User: Which surface of the target does this antibody Fv cover? The target is a DUF695 domain-containing protein from Curvibacter sp. PAE-UM.

Target: MATLVSAAAATEYPEGKQKWLVLERQGAKLPEIVTVLATLPAPEVRARFPVLLQVLWGYAPLANGLPTEEEIARGRDLYANLDRIFGQGGIYAMSRTGAGGRTMYYYVANPGSHAEALRQYFDSLPPTSVKVTKHSDPEWNSIRDVLNGVN

Starting Fv: VH: QVQLVQSGAEVKKPGASVKVSCKASGYDFLFYDINWVRQATGQGLEWMGGMDPFTGETGYAQKFQGRVTMTTNTAISTAYMELSSLRSEDTAVYYCVRRVYLYSSEYGDRNKQPWGQGTLVTVSS VL: QSVLTQPPSASGTPGQRVTISCSGSSSLNDEADFSWYQQLPGTAPKLLIYSDKYRPSGVPDRFSGSKSGTSASLAIGGLQSEDEADYYCAARDSSGPFNQVFGGGTRLTVL

Predicted complex (target, then binder):
Amino acid sequence: MATLVSAAAATEYPEGKQKWLVLERQGAKLPEIVTVLATLPAPEVRARFPVLLQVLWGYAPLANGLPTEEEIARGRDLYANLDRIFGQGGIYAMSRTGAGGRTMYYYVANPGSHAEALRQYFDSLPPTSVKVTKHSDPEWNSIRDVLNGVN
Amino acid sequence: QVQLVQSGAEVKKPGASVKVSCKASGYDFLFYDINWVRQATGQGLEWMGGMDPFTGETGYAQKFQGRVTMTTNTAISTAYMELSSLRSEDTAVYYCVRRVYLYSSEYGDRNKQPWGQGTLVTVSS
Amino acid sequence: QSVLTQPPSASGTPGQRVTISCSGSSSLNDEADFSWYQQLPGTAPKLLIYSDKYRPSGVPDRFSGSKSGTSASLAIGGLQSEDEADYYCAARDSSGPFNQVFGGGTRLTVL
């Protein structure tokens, strides 16, 4: 478990209706940047999106494990494409970036309905390390645990 | 070429420990989880646990909790499984294997799932 | 702990279609994904199906997988003598990122 380096580094992102925190944490050996929803959605919203998909994207890191400017730009493209694929069928809840990897957390209602579009998109990419996992998380504990650690 | 190469066969007495190594080559060791699976002679496959070499996180099957430890040496792309307090029923072939994912760009339609060749551990009194 | 139940044996003649079932216990999450393995005598297992229905490169399309709730099925069409092997289902359930369980295996005989 990575230790939170500074609660003072937590910054609410001022984007639209969703508020975000950006945390810099000290991971096991290297820093980690976490972008996470500042508050959990209402229980009835969470119940509609009970499945957590984690998409891990590998990148060529700097010495401190963080991405170059080029890798950051590529990450924005990845997010834009995932956002388009999930549409209203999923909620982007968090990303974790560090040690050569970025993991994006999407809560989805029905992972099967996105499977083919995800495969087609990932297959279209140049040689790139991508892996996807899923598991049931109806209480959004993966997000709740991060938010609890801020305090 | 993607490969998992395990250490050689071991003969142990009850109560001892064994540590099996699994050296990976041909892929990014940190990017993929390693599972350990065993198979007693004439028996089925039994999942023992898995490890994420990127984070160091592990998950063990309840049956082995308290007796198994999975570690890595990332500098040499090697995973280890140590099983303690050995009993005769621990006699089995032990495999390391790269984890199956919902999707993996390297694993999907291009590469077969790599398994180690297996390590026979014999526990006899 | 989740359990996967397979018939201990199955058989068919060359050219036939054989189906091997895999029934998950009630503790298996309905979001579990299934994989299938073939094990020839004296060899390590080989992945045939992942994520319920997808084949790795090099696996013939006469092998197919499906899922219904917490149960899975492997179908082998156009049965051939080299298909005689042990077949295992496996599932990742829901309790954490590493949890996995194997079925007890099915010995397929080609008559």
């Amino acid at each position: 478990m990575a230790t939170l380096v500074s609660a003072a580094a937590a910054t609410e992102y001022p984007e639209g209706k969703q508020k975000w925190l950006v945390l810099e944490r000290q991971g096991a050996k290297l820093p980690e940047i976490v972008t996470v929803l500042a508050t959990l959605p209402a229980p009835e919203v969470r119940a509609r999106f009970p499945v957590l998909l984690q998409v891990l994207w590998g990148y060529a890191p700097l010495a401190n494990g963080l991405p170059t400017e080029e890798e950051i730009a590529r990450g924005r493209d990845l997010y834009a494409n995932l956002d388009r694929i999930f549409g209203q069928g999923g909620i982007y809840a968090m990303s974790r970036t560090g040690a050569g990897g970025r993991t994006m957390y999407y809560y989805v209602a029905n992972p099967g309905s996105h499977a083919e579009a995800l495969r087609q998109y990932f297959d279209s990419l140049p040689p790139t390390s991508v892996k996807v996992t899923k598991h049931s998380d109806p209480e959004w504990n993966s997000i709740r645990d991060v938010l609890n650690g801020v305090n | 070429q993607v490969q998992l190469v395990q250490s050689g066969a071991e003969v142990k007495k009850p109560g001892a420990s064994v540590k099996v190594s699994c050296k990976a080559s041909g892929y990014d060791f940190l990017f993929y989880d390693i599972n350990w699976v065993r198979q007693a002679t004439g028996q089925g496959l039994e999942w023992m646990g898995g490890m994420d070499p990127f984070t160091g996180e592990t998950g063990y099957a309840q049956k082995f909790q308290g007796r198994v430890t999975m570690t890595t040496n990332t500098a040499i792309s090697t995973a280890y499984m140590e099983l303690s307090s050995l009993r005769s029923e621990d006699t089995a072939v032990y495999y390391c294997v790269r984890r199956v994912y919902l999707y993996s760009s390297e694993y999907g339609d291009r590469n077969k799932q790599p398994w180690g060749q297996g390590t026979l551990v014999t526990v006899s009194s | 702990q989740s359990v996967l139940t397979q018939p201990p044996s199955a058989s068919g003649t060359p050219g036939q279609r054989v189906t091997i079932s895999c029934s998950g216990s009630s503790s298996l999450n309905d979001e579990a994904d299934f994989s299938w393995y073939q094990q020839l005598p004296g060899t390590a297992p080989k992945l045939l199906i992942y994520s319920d229905k997808y084949r790795p490169s090099g696996v013939p399309d006469r092998f197919s997988g499906s899922k219904s709730g917490t149960s899975a099925s492997l179908a082998i069409g156009g049965l051939q003598s080299e298909d005689e092997a042990d077949y295992y289902c496996a599932a990742r359930d829901s309790s954490g990122p590493f949890n996995q369980v194997f079925g007890g295996g099915t010995r397929l005989t080609v008559l």

Model: It covers the strand from Val130 to Lys134, nearby loops, and a helix bearing Arg119, Phe122 and Asp123. H: and L: mark the antibody's heavy and light chains, target residues have no prefix, and numbering is sequential along each chain. Every structure and binding outcome here is computed, not measured.

User: With the starting Fv as the template, our running best, what about H:phenylalanine 54 to leucine plus H:serine 104 to leucine?

Model: H:Phe54 rests against Ala99 and Gly101, while H:Ser104 grazes Val130 and Lys131. Predicted affinity decreases. The mutant has no reliable pose, and neither mutation can be singled out.

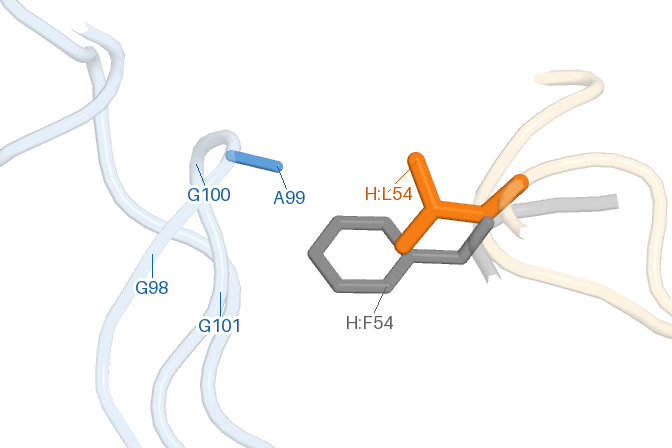
H:phenylalanine 54 to leucine near Ala99 and Gly101, with the old side chain gray, the new one orange and target residues blue. Each close-up shows one of several predicted models, with close polar atoms joined by dashes; the discussion ignores those that don't recur across predictions.

User: And H:arginine 99 to leucine?

Model: H:Arg99, in CDR-H3, only brushes Thr133. The mutant is predicted to bind worse and cannot be placed with confidence. So slight a contact does not explain the loss.

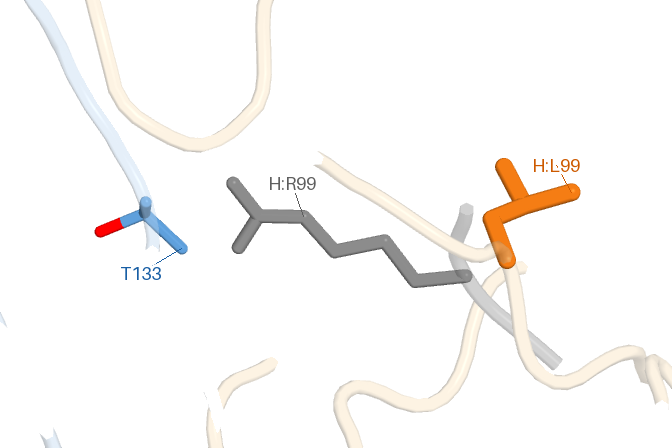
H:arginine 99 to leucine beside Thr133.

User: What does H:tyrosine 103 to alanine do?

Model: This CDR-H3 tyrosine lies against Arg119, Phe122, Val130 and Val132, hydrogen-bonds to Asp123, and pairs backbones with Val132. The mutation is predicted to be damaging. No dependable pose emerges, probably because a methyl group cannot bridge helix and strand.

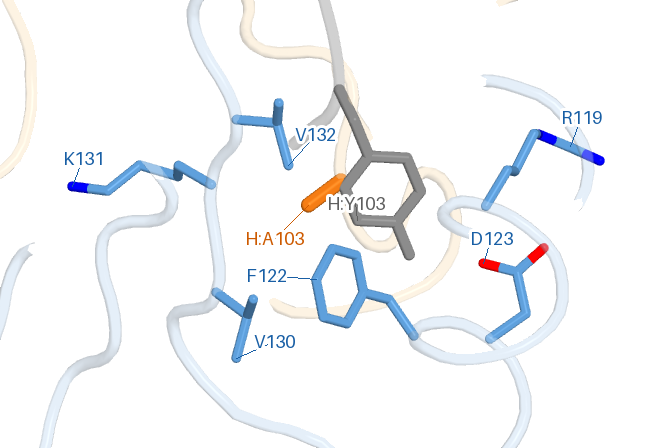
H:tyrosine 103 to alanine among Arg119, Phe122, Asp123 and Val132.

User: How about H:serine 104 to arginine with L:tyrosine 54 to valine?

Model: The serine lightly touches the strand, and L:Tyr54 in CDR-L2 leans on Arg119. Predicted affinity is lower, and the pose is uncertain. Crowding or lost aromatic packing could be responsible.

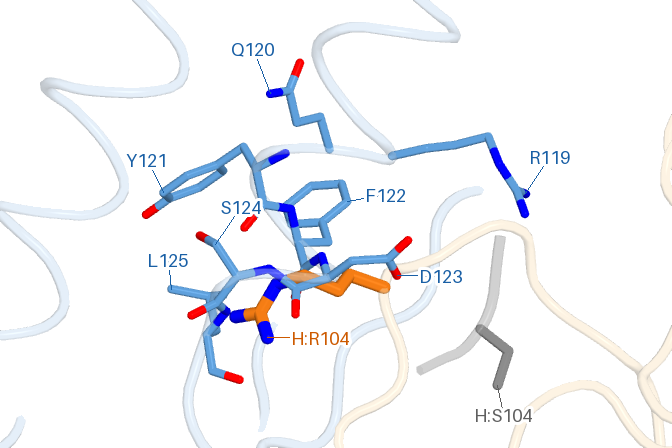
H:serine 104 to arginine, overlaid on the template's pose near Arg119, Phe122 and Asp123.

User: And H:tyrosine 103 to serine with H:aspartate 109 to isoleucine?

Model: The tyrosine spans helix and strand, whereas H:Asp109 has no lasting target contact. This mutant is predicted to bind worse, with no clear placement. The alanine result suggests the missing ring is the cause.

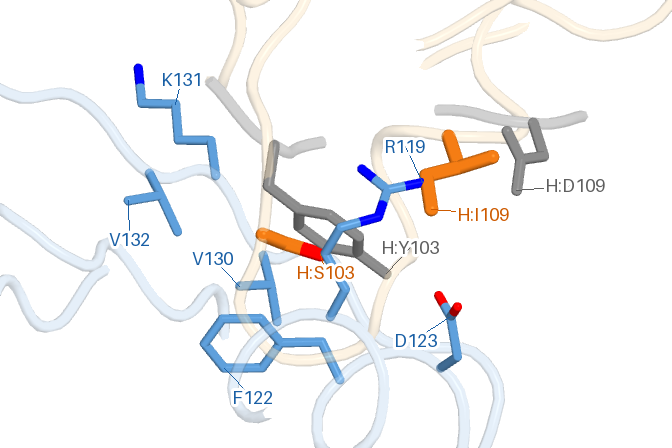
H:tyrosine 103 to serine and H:aspartate 109 to isoleucine, overlaid on the template's pose, with Phe122, Asp123 and Val132.

User: What about H:aspartate 109 to glutamine with L:serine 94 to glutamine?

Model: The aspartate has no steady partner, and L:Ser94 in CDR-L3 skims His135 and Ser136. Predicted affinity is about unchanged, so the template stays. L:Gln94 hydrogen-bonds to the Ser136 backbone, and Lys134 gains a salt bridge with L:Asp33 but loses its packing with H:Leu102. These changes may cancel out.

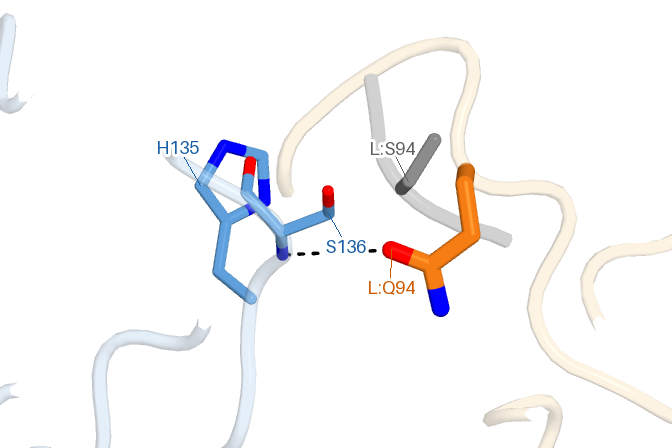
L:serine 94 to glutamine beside His135 and Ser136.

User: And H:tyrosine 103 to tryptophan?

Model: The tyrosine sits against Phe122 and the two valines while bonding to Asp123. Predicted affinity decreases, and no trustworthy pose remains. Tryptophan is bulkier and lacks the hydroxyl, so aromatic character alone seems insufficient.

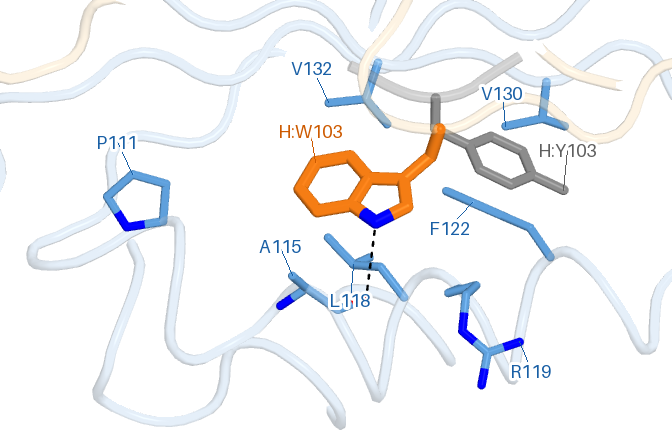
H:tyrosine 103 to tryptophan near Arg119, Phe122, Val130 and Val132.

User: What happens with H:aspartate 28 to arginine?

Model: H:Asp28, in CDR-H1, makes no stable target contact. Predicted affinity increases greatly, and this mutant becomes the template. H:Arg28 lies against Gly58 and hydrogen-bonds to the backbones of Tyr59 and Gly100. Its long side chain probably donates bonds to carbonyls, which aspartate cannot do. Elsewhere, H:Arg110 meets Asp123, and L:Asp33 pairs with Lys134.

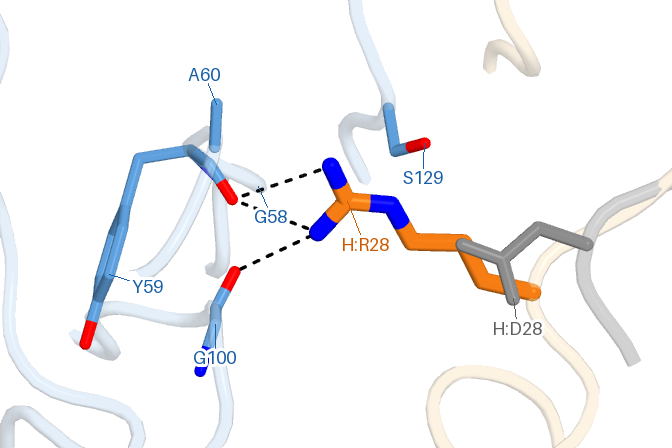
H:aspartate 28 to arginine near Gly58, Tyr59 and Gly100.

User: And H:phenylalanine 54 to asparagine?

Model: In this template, the CDR-H2 ring touches only Ala99. The mutation is predicted to be advantageous and is carried forward. H:Asn54 has no steady target partner, so contacts do not explain the gain, though a polar residue may suit the interface rim.

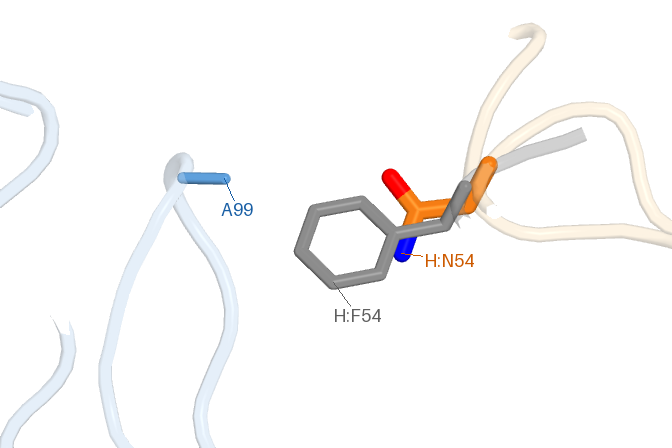
H:phenylalanine 54 to asparagine beside Ala99.

User: How about H:arginine 28 to leucine with H:tyrosine 103 to tryptophan?

Model: The arginine bonds to two target loops, and the tyrosine links helix and strand. Predicted affinity is far lower, with no credible pose. Tryptophan is already unfavorable alone, and leucine's inability to form side-chain hydrogen bonds may add to the loss.

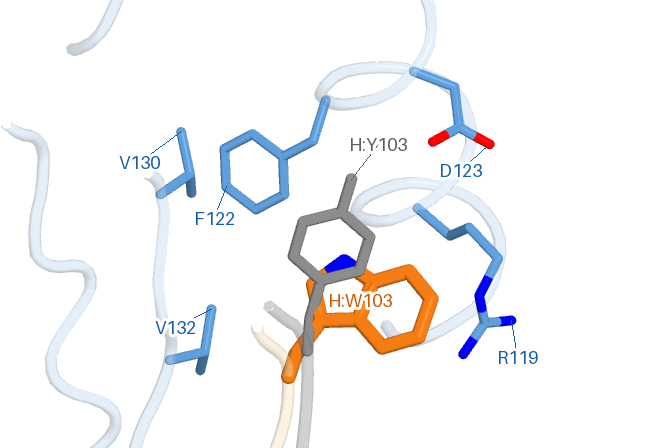
H:tyrosine 103 to tryptophan among Arg119, Phe122 and Asp123.

User: What about H:glutamate 106 to aspartate with H:tyrosine 107 to glycine?

Model: Neither CDR-H3 residue consistently touches the target. The mutant is predicted to bind better, and both mutations join the template. H:Asp106 rests on Ser129 and hydrogen-bonds to it, while H:Arg110 gains a bond to the Phe122 backbone. H:Gly107 has no steady contact. The shorter acid may fit better, or glycine may let the loop settle; their effects cannot be separated.

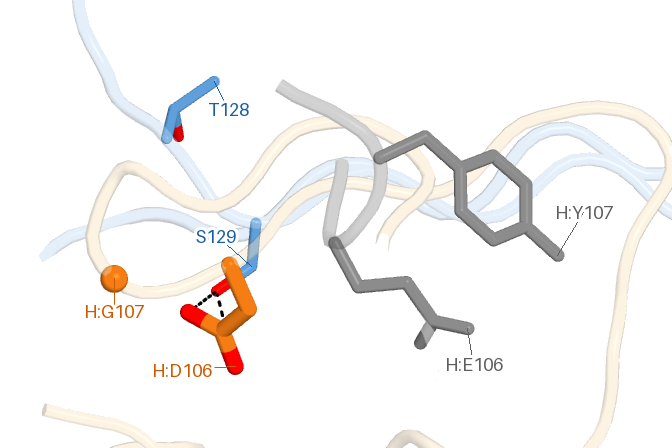
H:glutamate 106 to aspartate and H:tyrosine 107 to glycine near Thr128 and Ser129, with the earlier binder overlaid on the new pose.

User: And H:serine 104 to asparagine with L:serine 94 to phenylalanine?

Model: H:Ser104 grazes Val130 and Lys131, and L:Ser94 brushes Lys134, His135 and Ser136. Predicted affinity decreases sharply. Without a reliable pose, the cause is unclear from this pair alone.

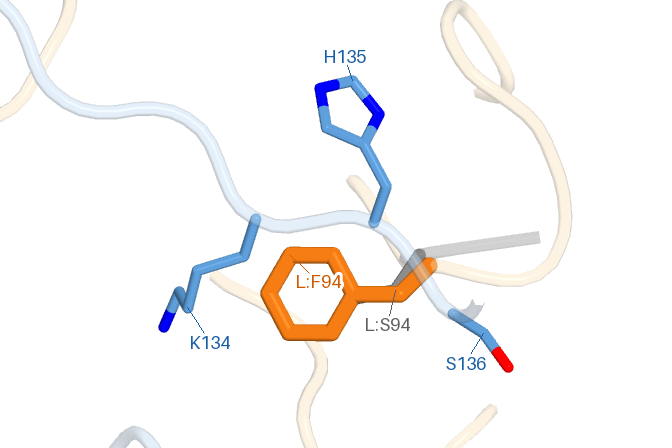
L:serine 94 to phenylalanine near Lys134, His135 and Ser136.

User: What does L:serine 94 to phenylalanine do alone?

Model: The serine makes those same light contacts at the strand's end. Predicted affinity is lower, though less so than for the pair. The ring merely skims Lys134 and Ser136, and among several distant shifts, H:Arg28 loses its bond to Tyr59. The added bulk may nudge the Fv, and the pair's larger loss suggests H:Asn104 does further harm.

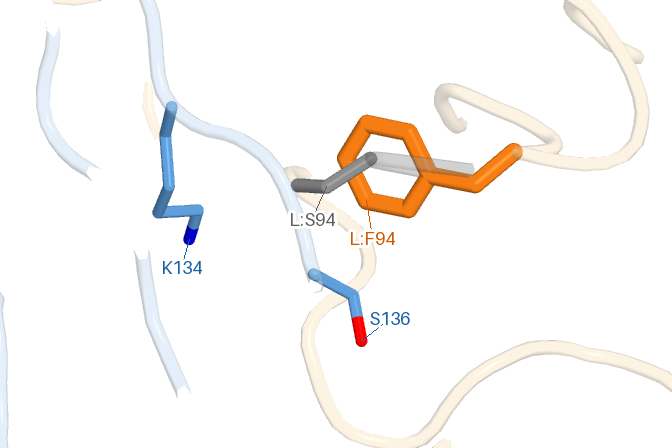
L:serine 94 to phenylalanine near Lys134 and Ser136, with the earlier binder overlaid on the new pose.

User: And H:arginine 28 to aspartate?

Model: The arginine contacts Gly58, Tyr59 and Gly100. This reversal is predicted to be damaging. Aspartate keeps none of those contacts, supporting the inference that they underlie arginine's benefit.

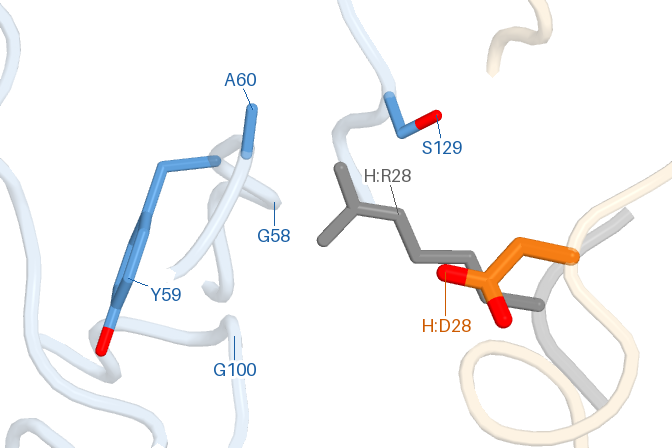
H:arginine 28 to aspartate near Gly58, Tyr59 and Gly100.

User: What about L:glycine 96 to arginine?

Model: This CDR-L3 glycine has no persistent target contact. The mutation is predicted to be tolerated, with no clear gain, so the template stays. Arginine finds no steady partner either, which probably explains the indifference.

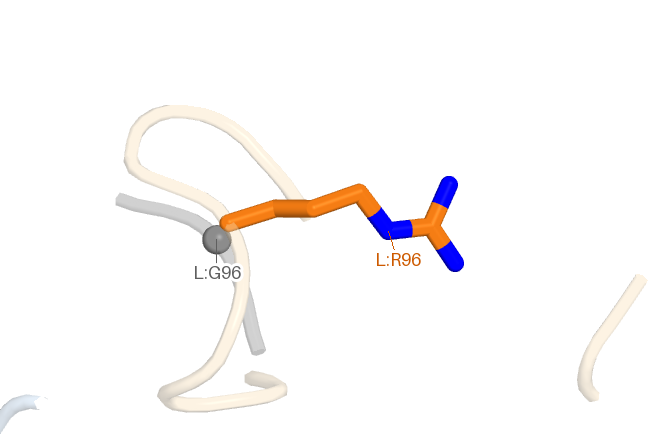
L:glycine 96 to arginine, with no target residue close enough to draw.

User: Which design is best overall?

Model: The current template, carrying H:Arg28, H:Asn54, H:Asp106 and H:Gly107. Its predicted affinity is far higher than the starting Fv's, and its interface is modelled with confidence.

Final Fv: VH: QVQLVQSGAEVKKPGASVKVSCKASGYRFLFYDINWVRQATGQGLEWMGGMDPNTGETGYAQKFQGRVTMTTNTAISTAYMELSSLRSEDTAVYYCVRRVYLYSSDGGDRNKQPWGQGTLVTVSS VL: QSVLTQPPSASGTPGQRVTISCSGSSSLNDEADFSWYQQLPGTAPKLLIYSDKYRPSGVPDRFSGSKSGTSASLAIGGLQSEDEADYYCAARDSSGPFNQVFGGGTRLTVL

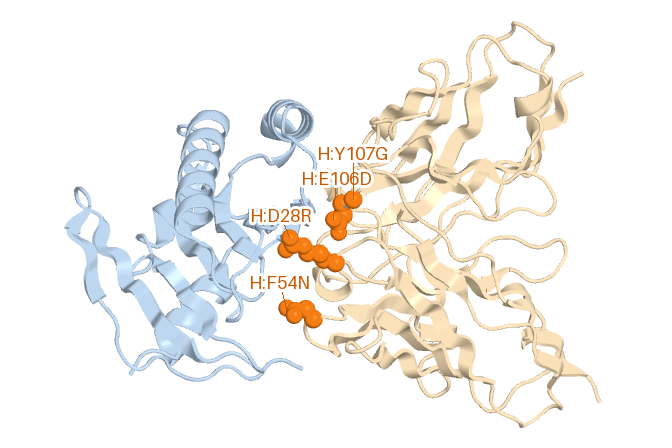
The final complex, with the target pale blue, the binder pale orange and side chains that differ from the start as orange spheres.

User: What does this target want from a binder?

Model: The predictions favor a CDR-H3 that pairs backbones with Val130 and Val132 through H:Leu102, H:Tyr103 and H:Ser105, with tyrosine specifically reaching across to the helix. They also favor a long hydrogen-bond donor, H:Arg28, for the Tyr59 and Gly100 backbones, polar H:Asn54, and the compact pair H:Asp106 and H:Gly107 near Ser129. Aromatic H:Phe31, H:Tyr32 and H:Tyr101 add modelled packing, and salt bridges join H:Arg110 to Asp123 and L:Asp33 to Lys134, though no mutant probes these.

The predictions disfavor replacing H:Tyr103, exchanging H:Arg99 for leucine, or putting phenylalanine in place of L:Ser94. Enlarging H:Ser104 also looks risky, although that evidence comes only from double mutants.